# An antibody Fv against a plant BolA-like protein

The antibody covered a mostly helical face of a BolA-like protein from Pentapetalae, where exposed leucines lay among charged side chains, bordered by a loop and a strand edge.

Target sequence: MKMKEQVESSLRAKLNPSHLEVVDMSGGCGAKFSIVIVTEQFEGKRLLERHRMVNGALAEEMKEIHALSITKALTPEQWKQQQESEKPQAAA

Starting Fv: VH: EVQLVESGGGLVQPGGSLRLSCAASGYTLSKYHMNWVRQAPGKGLEWVGDIVISSGTTNYNQNFKDRFTISRDKSKNTAYLQMNSLRAEDTAVYYCARWDEPNYDQPYKFYWGQGTLVTVSS VL: DIQMTQSPSSLSASVGDRVTITCRASESVSEFGLNFLNWFQQKPGKAPKLLIYSASTLQSGVPSRFSGSGSGTDFTLTISSLQPEDFATYYCHQGAFEPLAFGQGTKVEIK

Computed backbone of the complex, before any changes:
């Protein structure tokens, strides 16, 4: 099993995301990942705790990973708001 | 834009109670912490506690949690600070504040109300 | 709970002076390359105004004479050339863990 699939599996199992993007930034070598993760489990959590939750979920994988970049760590409501704010505004 | 308006301040006698309101208006991303911060005359800022409007989850400065209760009305986008057993040293301007932490590519956004004065005096 | 200690509690300075204020946290407020230390300015009768967030990032509209540095437990706010409008009280603030905390403040007065 490739490291990318292990990272995805661990995040899904432990954080139950409604949206998840895991990108291997090391050309497929499994050494560096960029993550967008959306889960209700972030509700009421400040940014530092969200990072701790993701890193904690990947404790075993972090033994092999050189770098982890969490580019978004949002609740589903926060995610929906960002997606809606990117749409063109139609006049009423 | 986000606006925060505190209300409910005034003069109260020692031992009395008072409920402050913080109404939020304007564009709002999803629920973040609504904070209460107080400042006694000539003194520094003191964090009282916060609440997540959507869930009702609260956190308190330990010095206040026996006498002060933070609550919210989700439908009105409003937070409340219930203050009981008031003492002269509780005299302060009480601010509500919404602090939208940066996420990786978003800047910090801080919103403060104008403050409401609570005076505890005989 | 994380305690925030500022130094000095007050200072007197002249226009044009370089002013340095320090803030020490009882536990680290930095992790994963993130700094959860903010600086606020407050003038009498007004709500605080954000100057610097994430230890060193200047808030939009804040003059470049303000700068911040540090990580972990030790942080510094610097005003490179004090202006008349900079006489105020300055607070550090940690936003990492609840209960959140402010430093006790540093009052900068005109000499």
């Amino acid at each position: 099993m490739k490291m990318k699939e292990q990272v995805e599996s661990s995040l899904r199992a432990k954080l139950n995301p409604s949206h998840l993007e895991v990108v291997d930034m090391s050309g497929g070598c499994g050494a560096k990942f960029s993550i967008v993760i959306v889960t209700e489990q972030f509700e009421g959590k400040r940014l530092l705790e969200r990072h701790r939750m993701v890193n904690g979920a990947l404790a075993e994988e972090m033994k092999e990973i050189h770098a982890l970049s969490i580019t978004k760590a949002l609740t589903p409501e926060q995610w929906k708001q960002q997606q809606e704010s990117e749409k063109p505004q139609a006049a009423a | 834009e986000v606006q925060l308006v505190e209300s409910g301040g005034g003069l109260v006698q020692p031992g009395g109670s008072l409920r402050l309101s913080c109404a939020a208006s304007g564009y709002t991303l999803s629920k973040y912490h609504m904070n209460w911060v107080r400042q006694a005359p000539g003194k520094g800022l003191e964090w009282v506690g916060d609440i997540v409007i959507s869930s009702g989850t609260t956190n308190y400065n330990q010095n206040f949690k026996d006498r002060f209760t933070i609550s919210r009305d989700k439908s009105k986008n409003t937070a409340y600070l219930q203050m009981n057993s008031l003492r002269a040293e509780d005299t302060a301007v009480y601010y509500c504040a919404r602090w939208d932490e940066p996420n990786y590519d978003q800047p910090y956004k801080f919103y403060w109300g104008q403050g409401t004065l609570v005076t505890v005096s005989s | 709970d994380i305690q925030m200690t500022q130094s000095p509690s007050s200072l007197s300075a002249s226009v044009g002076d370089r002013v340095t204020i320090t803030c020490r946290a009882s536990e680290s407020v930095s992790e994963f390359g993130l700094n959860f230390l903010n600086w606020f300015q407050q003038k009498p009768g007004k709500a605080p105004k954000l100057l610097i967030y994430s230890a060193s990032t200047l808030q939009s509209g804040v003059p470049s004479r303000f700068s911040g540095s540090g990580s972990g437990t030790d942080f510094t706010l610097t005003i490179s050339s004090l202006q008349p409008e900079d006489f105020a009280t300055y607070y550090c603030h940690q936003g990492a863990f609840e209960p959140l905390a402010f430093g006790q403040g540093t009052k900068v007065e005109i000499k």

Numbering runs sequentially along each chain. All structures and binding outcomes were computed, and none was tested experimentally.

Initially, light-chain Phe32, Phe36 and Phe97 surrounded target Leu48, while heavy-chain Asp50 and light-chain Glu98 formed salt bridges with target Arg46. Each variant was compared with the template, the best design up to that point.

## Heavy-chain Y104R and light-chain L100Q

Swapping in Y104R and L100Q left predicted binding essentially unchanged. In CDR-H3, Tyr104 had rested against target Thr71, whereas arginine made a backbone-to-backbone hydrogen bond with it. In CDR-L3, glutamine gave up most of leucine's contact with target Arg46. Gain and loss may have cancelled, and the starting template stayed.

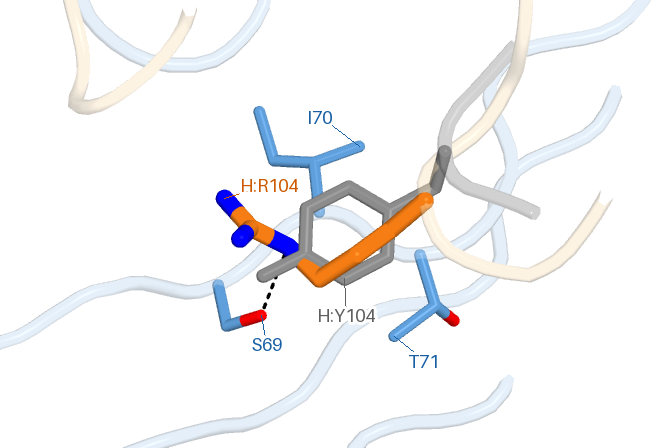
Heavy-chain Y104R beside target Ser69, Ile70 and Thr71, with the old side chain gray, the new one orange and target residues blue. Here and below, any dashes link polar atoms that lie close in one sampled model; a bond that most other predictions lack is treated as absent in the text.

## Heavy-chain Q106L and light-chain A96V

Q106L with A96V was predicted to destabilize the complex and was dropped. Heavy-chain Gln106 had only grazed target Gln82, and light-chain Ala96 target Leu48. The variant could not be placed reliably, so neither lost polarity nor added bulk could be singled out.

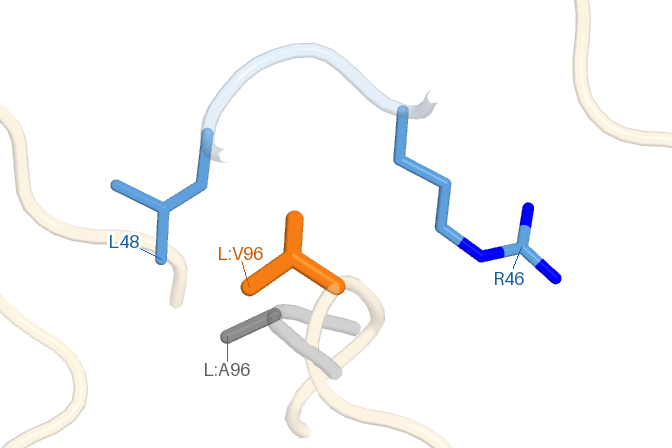
Light-chain A96V with target Arg46 and Leu48.

## Heavy-chain Q106Y and light-chain E31W

Predicted binding fell sharply with Q106Y and E31W, and both were discarded. Light-chain Glu31, in CDR-L1, had touched target Leu48 and formed a salt bridge with Arg52, which tryptophan cannot do. That loss was a plausible cause, but the pose was uncertain and heavy-chain Gln106 had also changed.

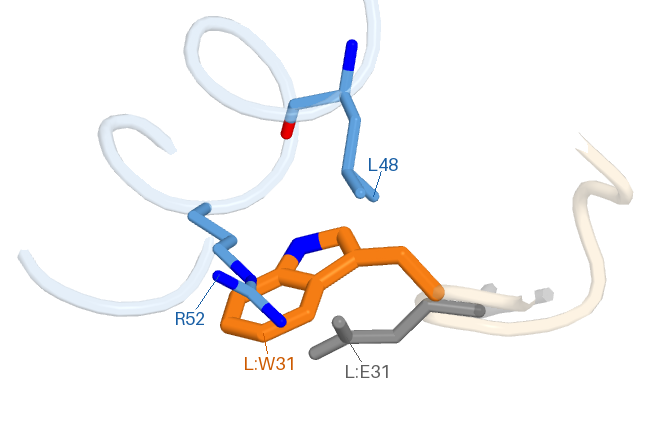
Light-chain E31W with target Leu48 and Arg52, the variant laid onto the template's pose.

## Heavy-chain S55T and light-chain F97Y

S55T and F97Y together made little difference to predicted binding, so the template stood. In CDR-H2, threonine lost serine's faint contact with target Glu43. In CDR-L3, tyrosine kept the ring against target Leu48 and Arg52 and hydrogen-bonded to the arginine, while light-chain Glu31 packed less against it.

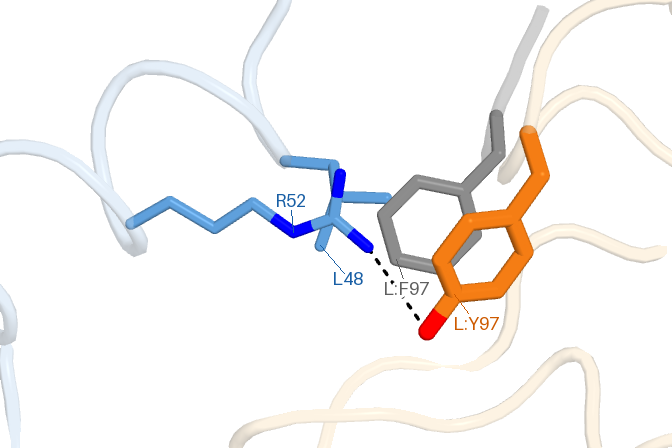
Light-chain F97Y with target Leu48 and Arg52, the template laid onto the variant's pose.

## Heavy-chain T28S and light-chain L34M

The T28S and L34M variant was predicted to bind much like the template and was not kept. Neither residue at heavy-chain position 28 consistently reached the target. In CDR-L1, methionine lay against target His51 as leucine had, consistent with their similar size and nonpolar character.

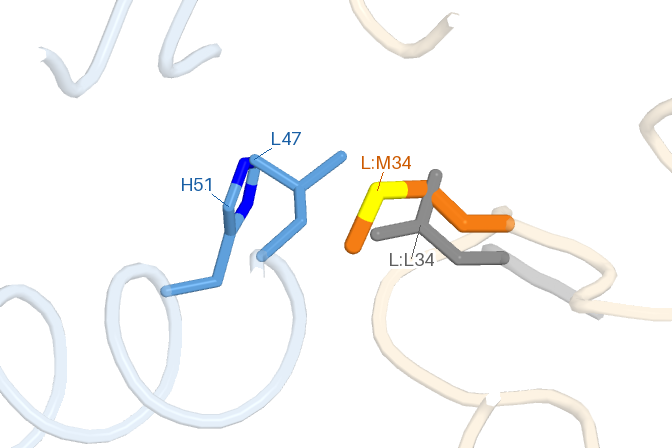
Light-chain L34M with target Leu47 and His51.

## Light-chain F97Y

Alone, F97Y had no clear effect on predicted binding and was not adopted. The ring still covered target Leu48 and Arg52. Again its hydroxyl bonded to Arg52 while light-chain Glu31 lost packing there, suggesting that one contact was traded for another.

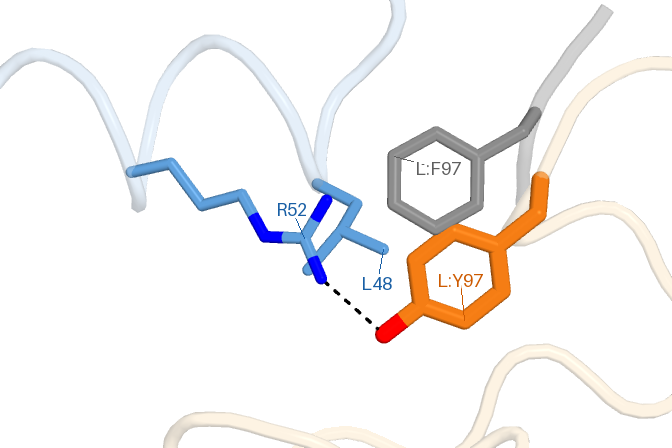
Light-chain F97Y beside target Leu48 and Arg52.

## Heavy-chain P102S and light-chain F36W

With P102S and F36W, predicted binding held level and the template remained. Heavy-chain Ser102, like proline, only skimmed the target. The larger light-chain ring still covered target Leu47 and Leu48 and reached His51, but light-chain Leu34 lost its contact with that histidine. Heavy-chain Glu101 exchanged a hydrogen bond to the target's Leu47 backbone for an Arg46 salt bridge. Contacts seemed mainly redistributed.

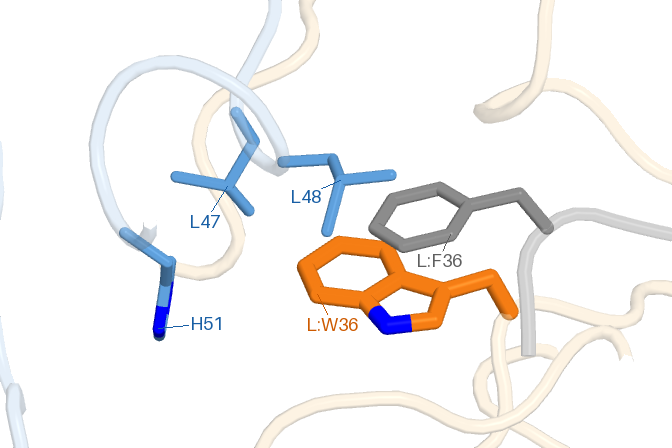
Light-chain F36W with target Leu47, Leu48 and His51.

## Light-chain L34K

L34K was predicted to destabilize the complex severely and was rejected. Leucine had leaned on target His51; with lysine, no dependable pose emerged. A positive charge was probably unwelcome on this partly nonpolar helix, already rich in arginine.

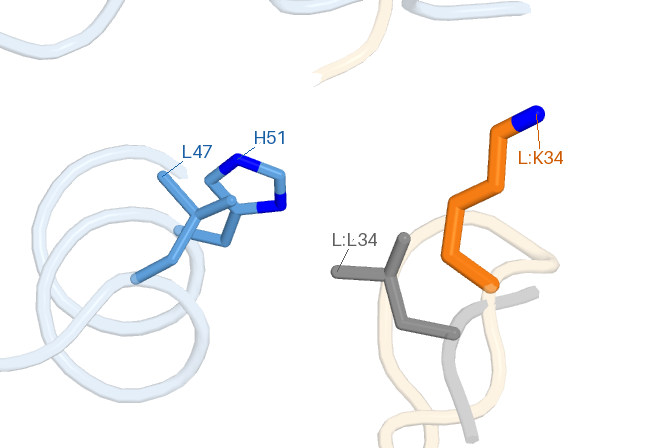
Light-chain L34K with target Leu47 and His51.

## Light-chain L34F

Predicted binding was reduced by L34F, so leucine stayed. Phenylalanine preserved the nonpolar character facing target His51, yet left the pose uncertain. Since flexible methionine had been tolerated, the rigid ring may have fitted poorly.

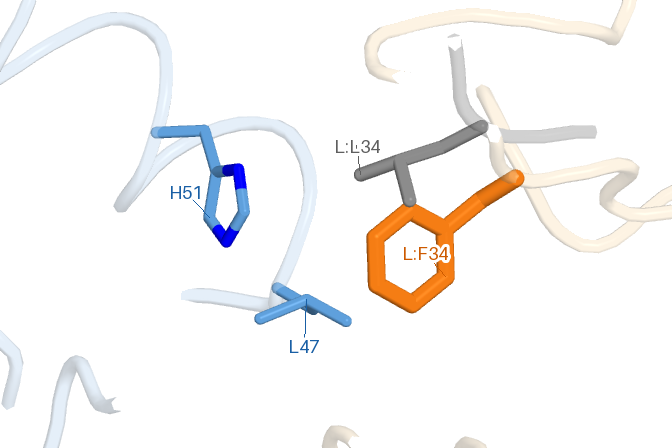
Light-chain L34F with target Leu47 and His51.

## Heavy-chain Y104E

Y104E greatly improved predicted binding, and this variant became the template. Glutamate retained tyrosine's contact with target Thr71 and added a backbone-to-backbone hydrogen bond, while heavy-chain Lys31 gained a salt bridge with target Glu43. Arginine had made the same backbone bond without net benefit, albeit alongside another swap. Negative charge near target Lys72 may therefore have mattered, although no salt bridge from Glu104 appeared.

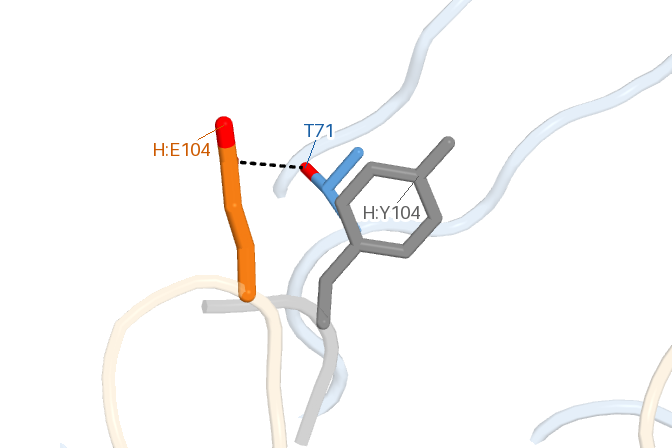
Heavy-chain Y104E with target Thr71, the earlier binder laid onto the variant's pose.

## Light-chain E98D

Shortening a CDR-L3 side chain through E98D reduced predicted binding, and glutamate was retained. Aspartate kept both the packing and the salt bridge with target Arg46, but heavy-chain Glu101 lost contact with that arginine. The shorter reach may have shifted Arg46 within its acidic surroundings.

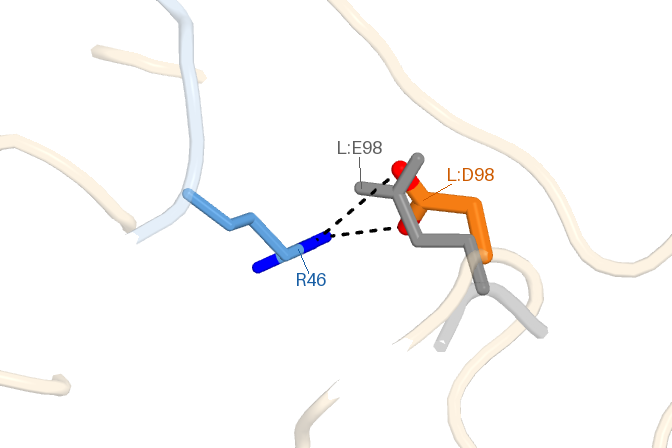
Light-chain E98D with target Arg46.

## Heavy-chain F110W and light-chain F97Y

Combining F110W with F97Y was predicted to destabilize the complex markedly, and neither was carried forward. Heavy-chain position 110 made no lasting target contact with either ring, and light-chain Tyr97 again bonded to target Arg52. Heavy-chain Lys31 lost its bridge to target Glu43, and light-chain Glu98 its packing against Arg46. Tryptophan may have disturbed CDR-H3 indirectly, though F97Y had been neutral only on the previous template.

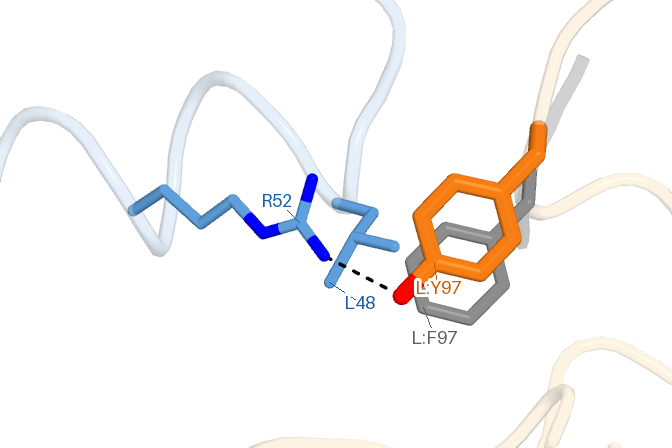
Light-chain F97Y with target Leu48 and Arg52.

## Heavy-chain K31G and N103T

K31G with N103T was predicted to stabilize the complex, and both joined Y104E in the template. In CDR-H1, glycine gave up lysine's salt bridges with target Glu43 and Glu77, while neighboring heavy-chain Tyr32 settled against target Gln78. In CDR-H3, threonine kept asparagine's contact with target Lys72 but lost its hydrogen bond to Gln82. These losses did not explain the improvement; CDR-H1 perhaps seated better, but neither swap was tested alone.

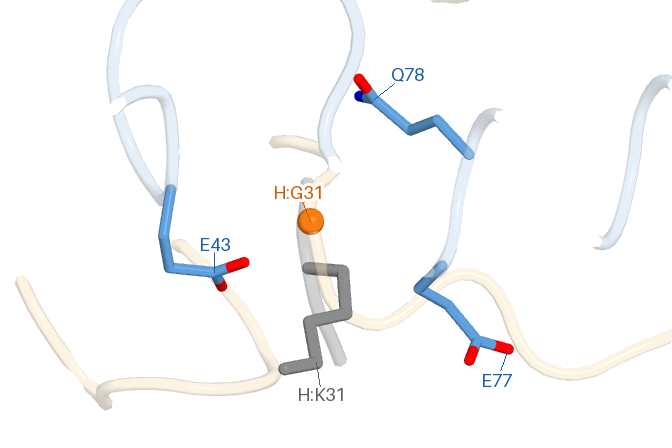
Heavy-chain K31G with target Glu43, Glu77 and Gln78.

## Light-chain T57N

Predicted binding declined with T57N, which was set aside. Neither side chain at this CDR-L2 position engaged the target. Heavy-chain Glu104 lost its backbone bond to target Thr71, but the contacts did not reveal how the two changes were linked.

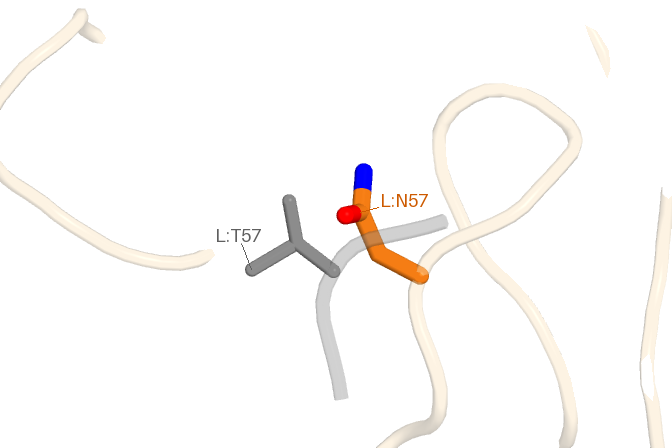
Light-chain T57N, with no target residue close enough to draw.

## Heavy-chain S54V and light-chain L34D

The S54V and L34D pair reduced predicted binding and was not retained. Valine lacked the hydroxyl with which heavy-chain Ser54 had bonded to target Glu43. Light-chain Asp34 replaced leucine's nonpolar contact with target His51 by a hydrogen bond, possibly too little to repay stripping water from a charge. Either swap could have been responsible.

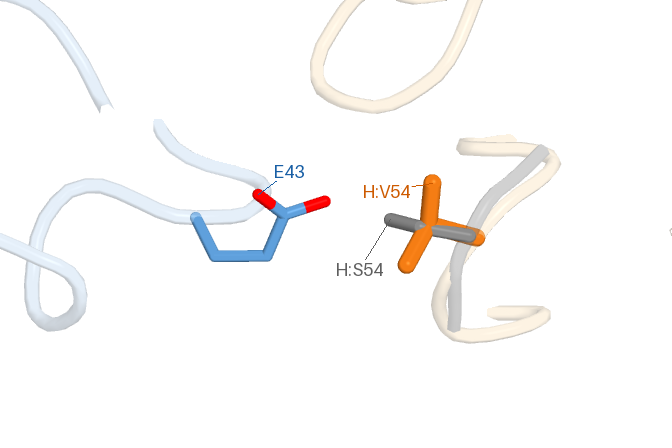
Heavy-chain S54V with target Glu43.

## The resulting Fv

The best design carried heavy-chain K31G, N103T and Y104E. Its predicted binding was greatly improved over the start, with moderate confidence in the modelled interface.

Final Fv: VH: EVQLVESGGGLVQPGGSLRLSCAASGYTLSGYHMNWVRQAPGKGLEWVGDIVISSGTTNYNQNFKDRFTISRDKSKNTAYLQMNSLRAEDTAVYYCARWDEPTEDQPYKFYWGQGTLVTVSS VL: DIQMTQSPSSLSASVGDRVTITCRASESVSEFGLNFLNWFQQKPGKAPKLLIYSASTLQSGVPSRFSGSGSGTDFTLTISSLQPEDFATYYCHQGAFEPLAFGQGTKVEIK

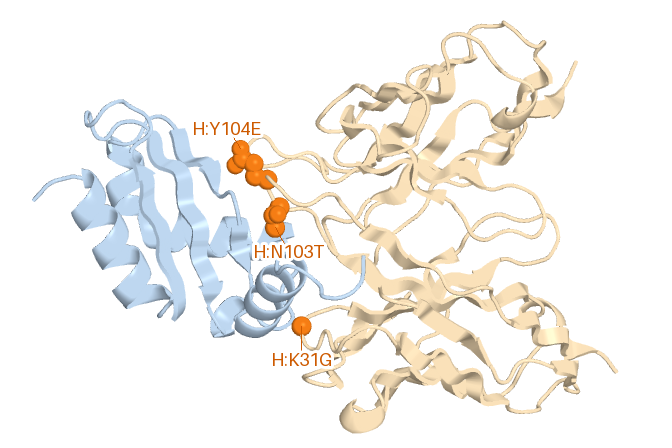
The final complex, with the target pale blue, the binder pale orange and side chains differing from the start as orange spheres.

## What this target wants from a binder

The predictions favored aromatic cover for target Leu47 and Leu48, supplied by light-chain Phe32, Phe36 and Phe97, and a medium-sized nonpolar side chain at light-chain position 34 against His51. Acidic partners met the target's basic residues: heavy-chain Asp50 and light-chain Glu98 at Arg46, light-chain Glu31 at Arg52, and heavy-chain Asp105 at Lys72. Heavy-chain Glu104 beside target Thr71 gave the clearest predicted gain. Heavy-chain Ser54 offered a hydroxyl to target Glu43, and Gly31 with Thr103 was favored as a pair.

The predictions disfavored charge or a rigid ring at light-chain position 34, a shorter acid at 98 and asparagine at 57. Paired swaps cast less certain doubt on replacing heavy-chain Gln106 or enlarging heavy-chain Phe110. An extra hydrogen bond alone did not ensure better predicted binding.